Researcher: The target is an antibiotic biosynthesis monooxygenase from Hyphomonadaceae.

Target sequence: MSPFYLFAEISPKPEHFEEARDAVMSIVQQTRDEPGCERFDLFENEAEHRLYLFEEWRDQADLDAHYEKPYTAEVFSKYENWLLRAPAVSKMQKRA

Starting nanobody, numbered sequentially along the chain: EVQLVESGGGLVQAGGSLRLSCVASGIKLRFSETAWYRQPPGNERDWVATIQLSITEYADSVKGRFTVSRDNAKNTLYLQMNSLEPEDTATYYCWDQLREIWGQGTLVTVSS

Modeller: All structures and binding outcomes here are computed rather than measured.

Researcher: How does F31L+I55K+L98Y+R99V alter the way the binder recognises the target?

Modeller: Predicted recognition worsens sharply, and no reliable pose emerges. In the starting binder, F31 rests on target A73 and F76, I55 on R85 and A86, and L98 on L63 and Y67, while R99 forms a salt bridge with target D64. All these sites change together, so no single replacement can be blamed.

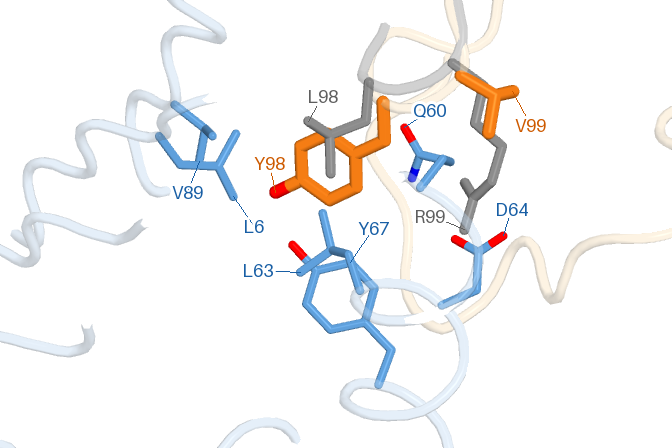
L98Y and R99V overlaid on the earlier pose near target L63, D64 and Y67, with old side chains gray, new ones orange and target residues blue. Each close-up shows one of several predicted models, with close polar atoms joined by dashes; the text follows the consensus of the predictions, so the two can differ.

Researcher: Where does L53I+I55F fall: stronger binder, weaker binder, or no change?

Modeller: A stronger binder, as predicted, and it becomes the working design. Both positions are in CDR2. I53 keeps target F76 and E80 and adds P87. F55 extends the contact with the target's R85 and A86 to L83 and L84, plausibly because a broad ring covers more of that loop. Binder Q52 gains a hydrogen bond to the target backbone, while Q97 loses one.

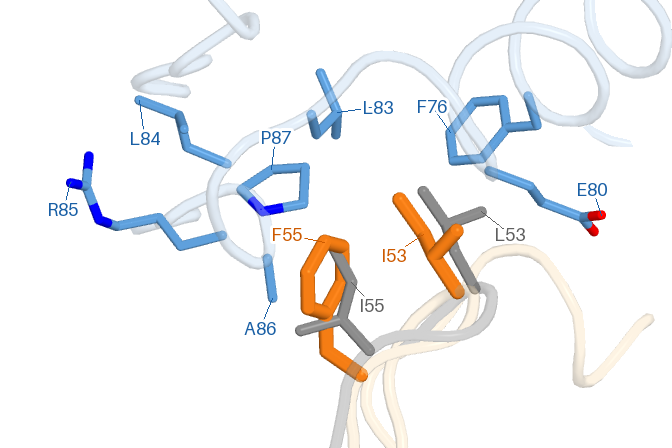
L53I and I55F beside target F76, E80 and L83 to P87.

Researcher: How does R30K+S54P+F55H+R99G alter the interaction?

Modeller: The modelled interaction is greatly diminished, with no dependable pose. Proline cannot offer binder S54's hydrogen bond to the target E80 backbone, histidine makes the ring at 55 smaller and more polar, and glycine removes the salt bridge to target D64. Any of these could contribute.

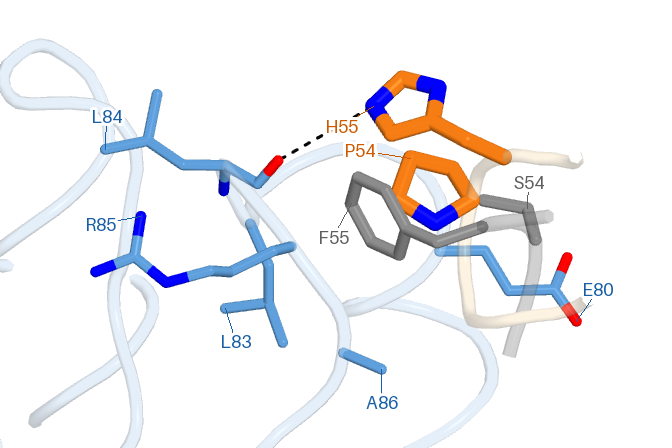
F55H and S54P near target E80 and L83 to A86.

Researcher: Briefly: F31T+F55Y+R99D and binding?

Modeller: It badly impairs predicted binding, and the binder's placement is uncertain. Threonine removes the ring lying against target Y67, A73 and F76. Aspartate at 99 would face target D64, turning attraction into likely repulsion. The tyrosine cannot be judged in that company.

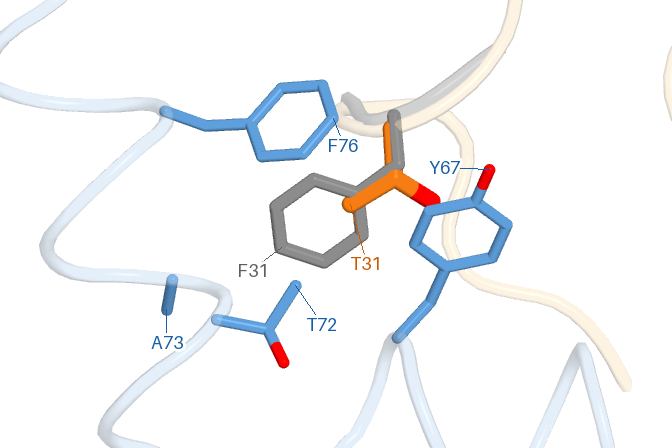
F31T overlaid on the earlier pose near target Y67, A73 and F76.

Researcher: Before I order I53L, does it hurt binding?

Modeller: No, it is predicted to help, and we carry it forward. Both side chains touch target F76, E80 and P87, so the contacts don't explain the gain. The working design now differs from the start only by I55F, which isolates that replacement as beneficial.

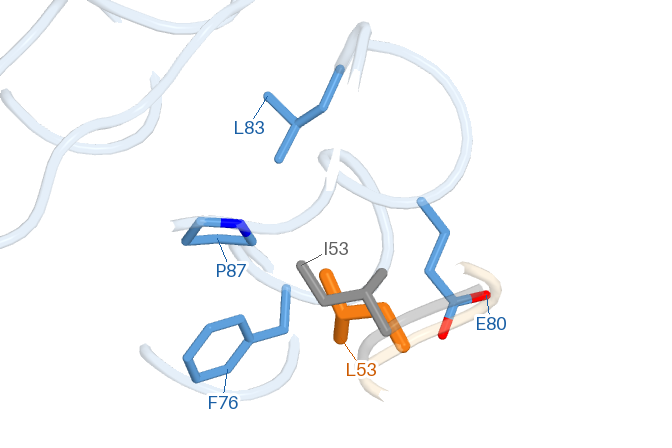
I53L beside target F76, E80 and P87.

Researcher: Would F31L+L53M+F55Q+L98A give me a better binder than I have now?

Modeller: No, a far worse one in the prediction, without a credible pose. The binder gives up the rings facing target F76 and the L83 to A86 loop, and most of the side chain touching target Y67. Losing so much nonpolar surface is a plausible cause.

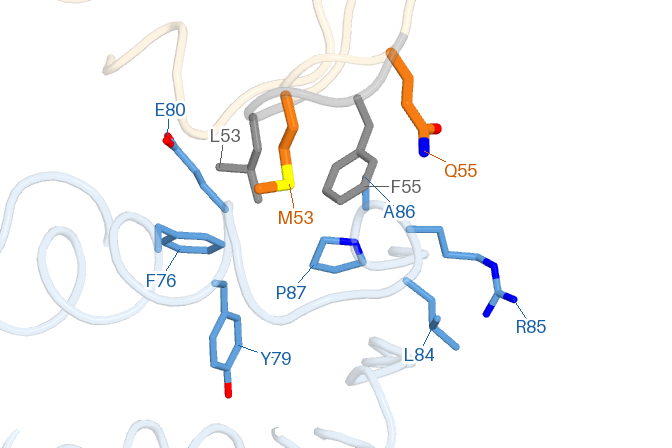
F55Q and L53M near target F76, E80 and L84 to P87.

Researcher: What does R30T+L53P+E100D do to recognition?

Modeller: Computed recognition is much poorer, and no pose is trustworthy. Binder R30 and E100 only graze the target, whereas L53 sits against target F76, E80 and P87. Proline there would shrink the contact and constrain CDR2, making it my main suspect.

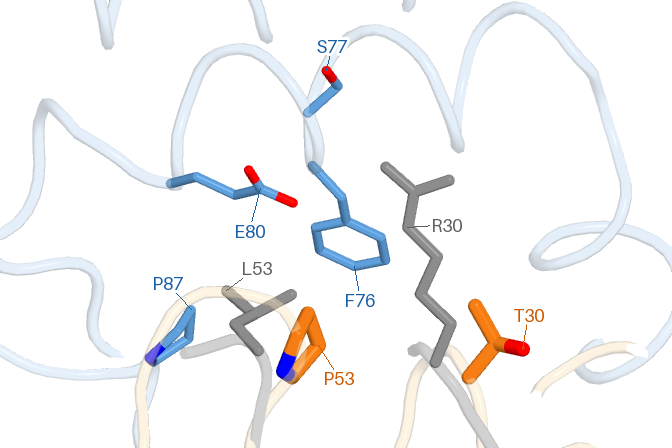
L53P and R30T near target F76, S77, E80 and P87.

Researcher: Is F55K+R99L+E100Q stronger, weaker or unchanged?

Modeller: Much weaker by prediction, and the pose shifts. K55 trades broad loop contact for a hydrogen bond to the target L84 backbone. L99 touches target L63 and Y67 but loses the D64 salt bridge, and Q100 bonds to the target V89 backbone. Binder K28, L53 and L98 also lose contacts, so the new bonds apparently fail to compensate.

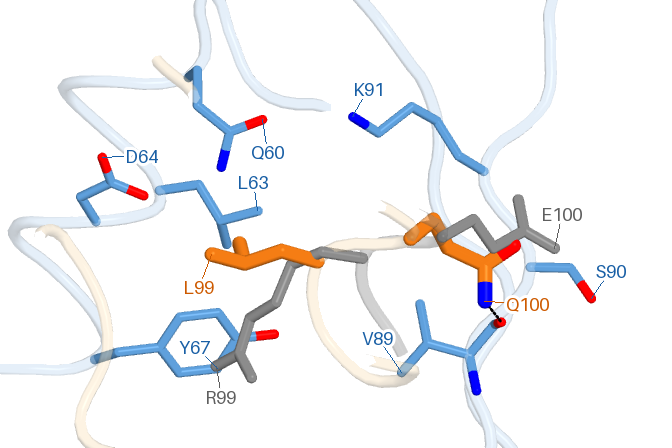
R99L and E100Q near target L63, D64, Y67, V89 and K91, with the old binder laid onto the new pose.

Researcher: How does R30T alone affect the interaction?

Modeller: It leaves the predicted interaction essentially unaltered, so we keep R30. This CDR1 arginine only brushes target S77 and E80, and threonine makes no lasting contact. That points to L53P or E100D, or the combination, as the trouble in the earlier mutant.

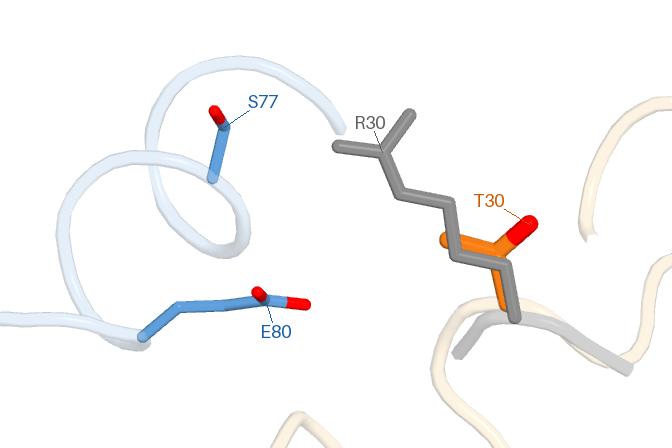
R30T near target S77 and E80.

Researcher: I27T+F31L+L53T+L98P and binding?

Modeller: Predicted binding is severely impaired, with no convincing placement. Binder I27 is marginal, but F31 and L53 both meet target F76 and become smaller. Proline at 98 also removes a backbone NH where the binder's main chain hydrogen-bonds to target K91. The effects cannot be separated.

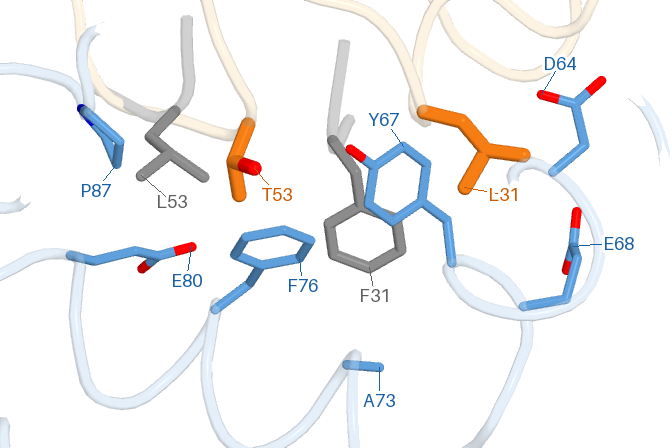
F31L and L53T near target A73, F76, E80 and P87.

Researcher: Would binding suffer if I ordered R30Q+L53V?

Modeller: Yes, it is expected to suffer. Binder position 30 stays peripheral, while the shorter V53 keeps target E80 and P87 but no longer reaches F76. Since 30 tolerates threonine, valine is the likelier cause. Isoleucine also trails leucine at 53, so branching close to the backbone may fit poorly.

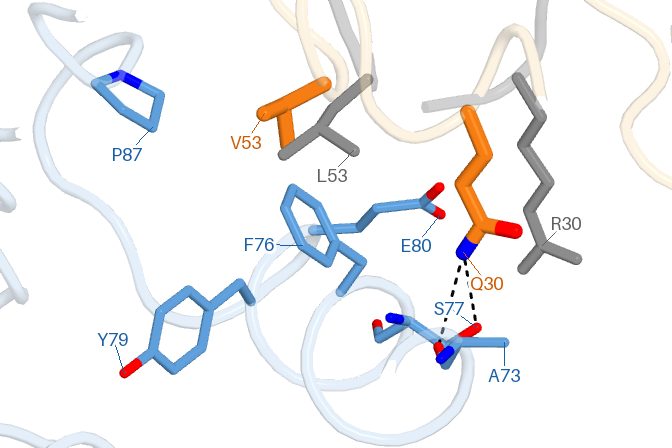
L53V and R30Q near target F76, E80 and P87.

Researcher: Would F31I get me a better binder?

Modeller: No, an equivalent one by prediction, so F31 stays. Isoleucine keeps target F76 and exchanges A73 for Y67, while binder S54 and L98 pick up contacts with target E80 and K91. An aromatic ring appears dispensable at 31.

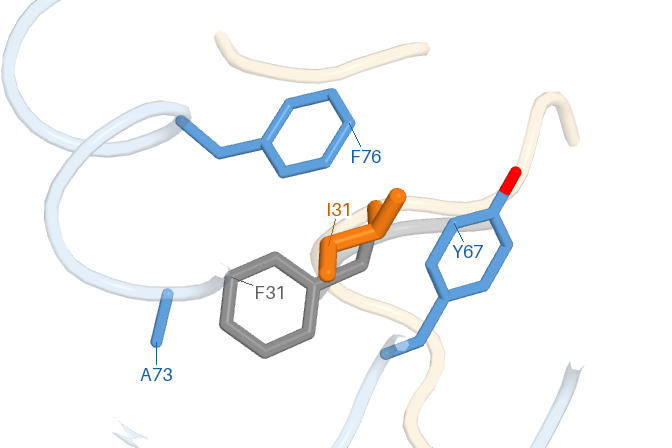
F31I beside target Y67, A73 and F76.

Researcher: How does F31N+Q52A+L98I+R99H change recognition?

Modeller: Predicted recognition improves, making this the working design. N31 leaves target A73 and F76 to touch Y67 and hydrogen-bond to E68, while A52 retains only a glancing contact with target A86. In CDR3, I98 moves from target Y67 to L63 and K91, keeping the backbone bond. H99 still touches target Q60 and replaces the D64 salt bridge with a hydrogen bond, so a polar partner may suffice there. The credit belongs to the set.

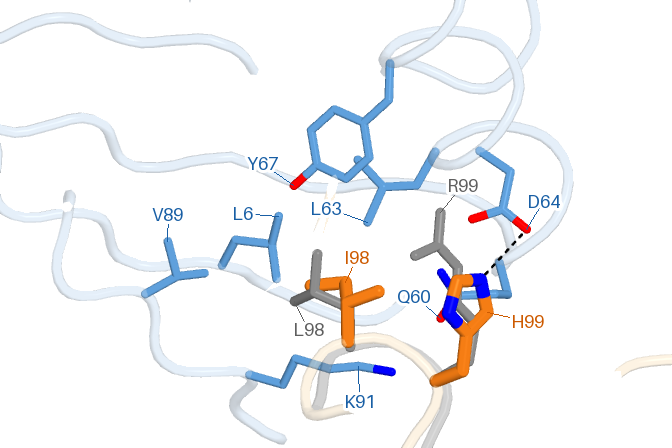
L98I and R99H beside target Q60, L63, D64, Y67 and K91.

Researcher: Which bin takes N31L: stronger, weaker or no change?

Modeller: Weaker, the prediction says. Leucine touches target Y67 and F76 but cannot hydrogen-bond to E68, and binder I98 loses its packing against target L63 and K91. Nonpolar residues serve at 31 in earlier designs, but here the polar bond seems worth more than the added packing.

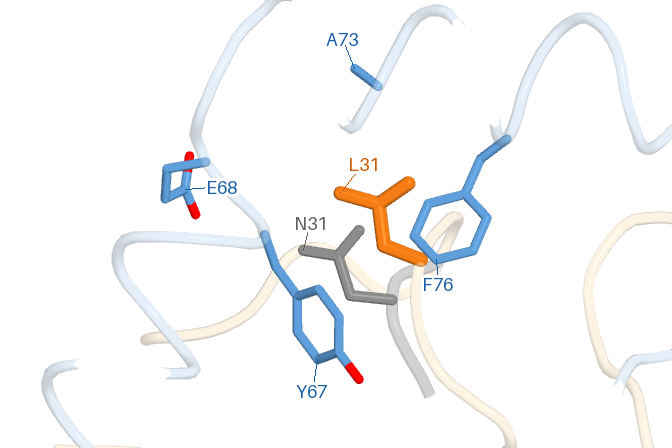
N31L near target Y67, E68 and F76.

Researcher: What does S54N do to the interaction?

Modeller: The computed interaction is about the same, and the working design stands. Serine only skims target E80, whereas asparagine lies against it and bonds to its backbone. An added hydrogen bond need not pay, perhaps because both partners must give up water to form it.

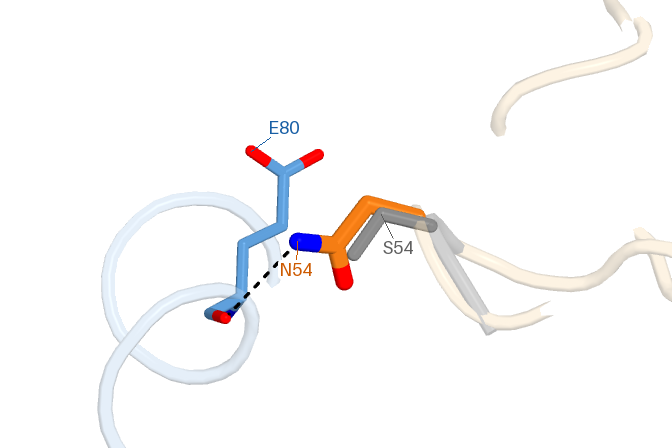
S54N beside target E80.

Researcher: In brief, L29I+N31R+S54N and binding?

Modeller: It improves predicted binding and becomes the working design. R31 gives up the bond to target E68, but bonds to the Y67 backbone and lies along Y67, A73 and F76. Arginine's long chain and polar tip can supply both packing and hydrogen bonding. N54 again engages target E80, and binder L53 gains target Y79 and E80. Binder 29 makes no steady contact and S54N alone is neutral, so R31 is the likeliest contributor, though it is not isolated.

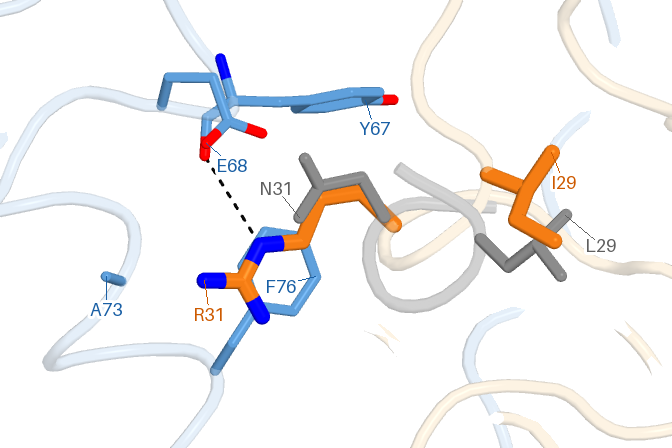
N31R and L29I, with target Y67, E68, A73 and F76.

Researcher: Before F55L+E100A goes on the order sheet, does it hurt binding?

Modeller: Yes, predicted binding suffers heavily, and the pose is unresolved. In the working design, E100 forms a salt bridge with target K91, which alanine cannot. Leucine also offers the target's L83 to A86 loop less surface than phenylalanine. Either loss could matter.

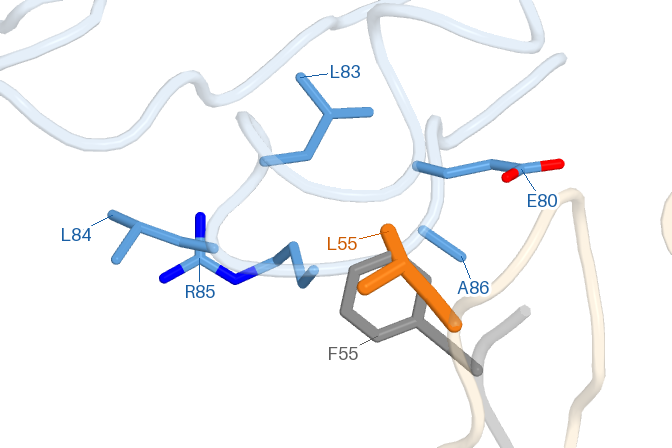
F55L near target E80 and L83 to A86.

Researcher: Would ordering R30G+N54Y+F55L+Q97L give me a better binder?

Modeller: No, a far worse one is predicted, with no reliable pose. Binder R30 now forms a salt bridge with target E68, so its earlier tolerance may no longer hold. The mutant removes that charge, the ring at 55, and the amides at 54 and 97, positions that bond to the backbone of target E80 and V89.

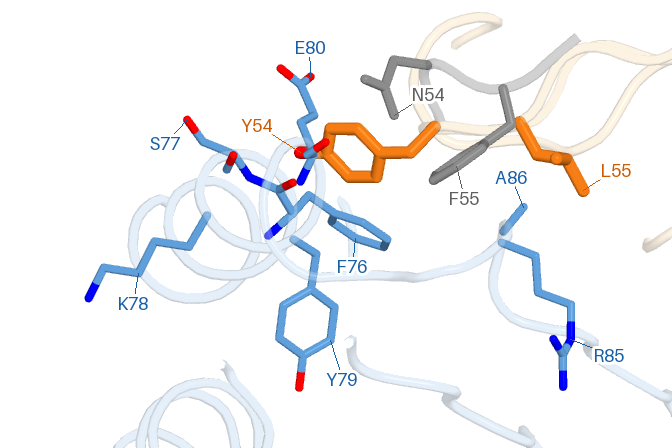
F55L and N54Y overlaid on the earlier pose near target E80, R85 and A86.

Researcher: How does N54D+E100Q alter recognition?

Modeller: Modelled recognition worsens greatly. D54 loses the backbone bond and puts a negative charge beside target E80. Q100 still touches target K91 but loses the salt bridge. Binder L53 slips from target Y79 and E80 toward P87, and I98 loses packing against K91. Both charge changes look unfavorable, though their shares are unknown.

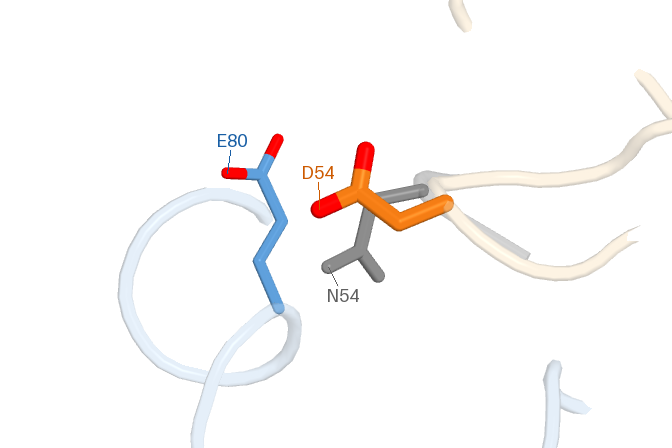
N54D beside target E80.

Researcher: Which design is best overall?

Modeller: The one carrying L29I+F31R+Q52A+S54N+I55F+L98I+R99H relative to the start. It is predicted to bind far better, with a confidently modelled interface.

Final sequence: EVQLVESGGGLVQAGGSLRLSCVASGIKIRRSETAWYRQPPGNERDWVATIALNFTEYADSVKGRFTVSRDNAKNTLYLQMNSLEPEDTATYYCWDQIHEIWGQGTLVTVSS

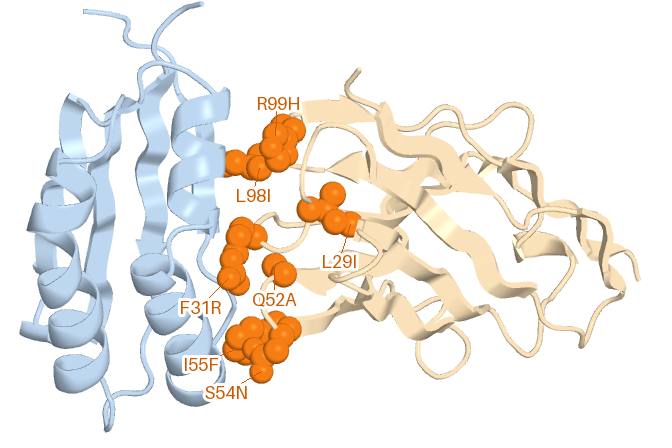
The final complex, with the target pale blue, the binder pale orange and side chains that differ from the start as orange spheres.

Researcher: What does this target want from a binder?

Modeller: The predictions favor nonpolar packing bordered by well-matched polar groups. In CDR2, the best-supported choices are phenylalanine at 55, covering the target's L83 to A86 loop, and leucine at 53, against the helix bearing target Y79 and E80. Position 54 accepts neutral serine or asparagine.

In CDR1, they favor a residue at 31 that both packs and hydrogen-bonds around target Y67, with binder K28 and R30 facing the acidic E68. In CDR3, the best design has Q97 bonding to the target V89 backbone, an aliphatic residue at 98 near target L63 and K91, a hydrogen-bond donor at 99 for target D64, and E100 paired with target K91.

They argue against acids facing target D64 or E80, prolines in the contacting loops, shorter side chains at 53, and giving up F55 or the charge at 100. Most of those warnings come from combined replacements, so they are less certain than the preferences for F55 and L53.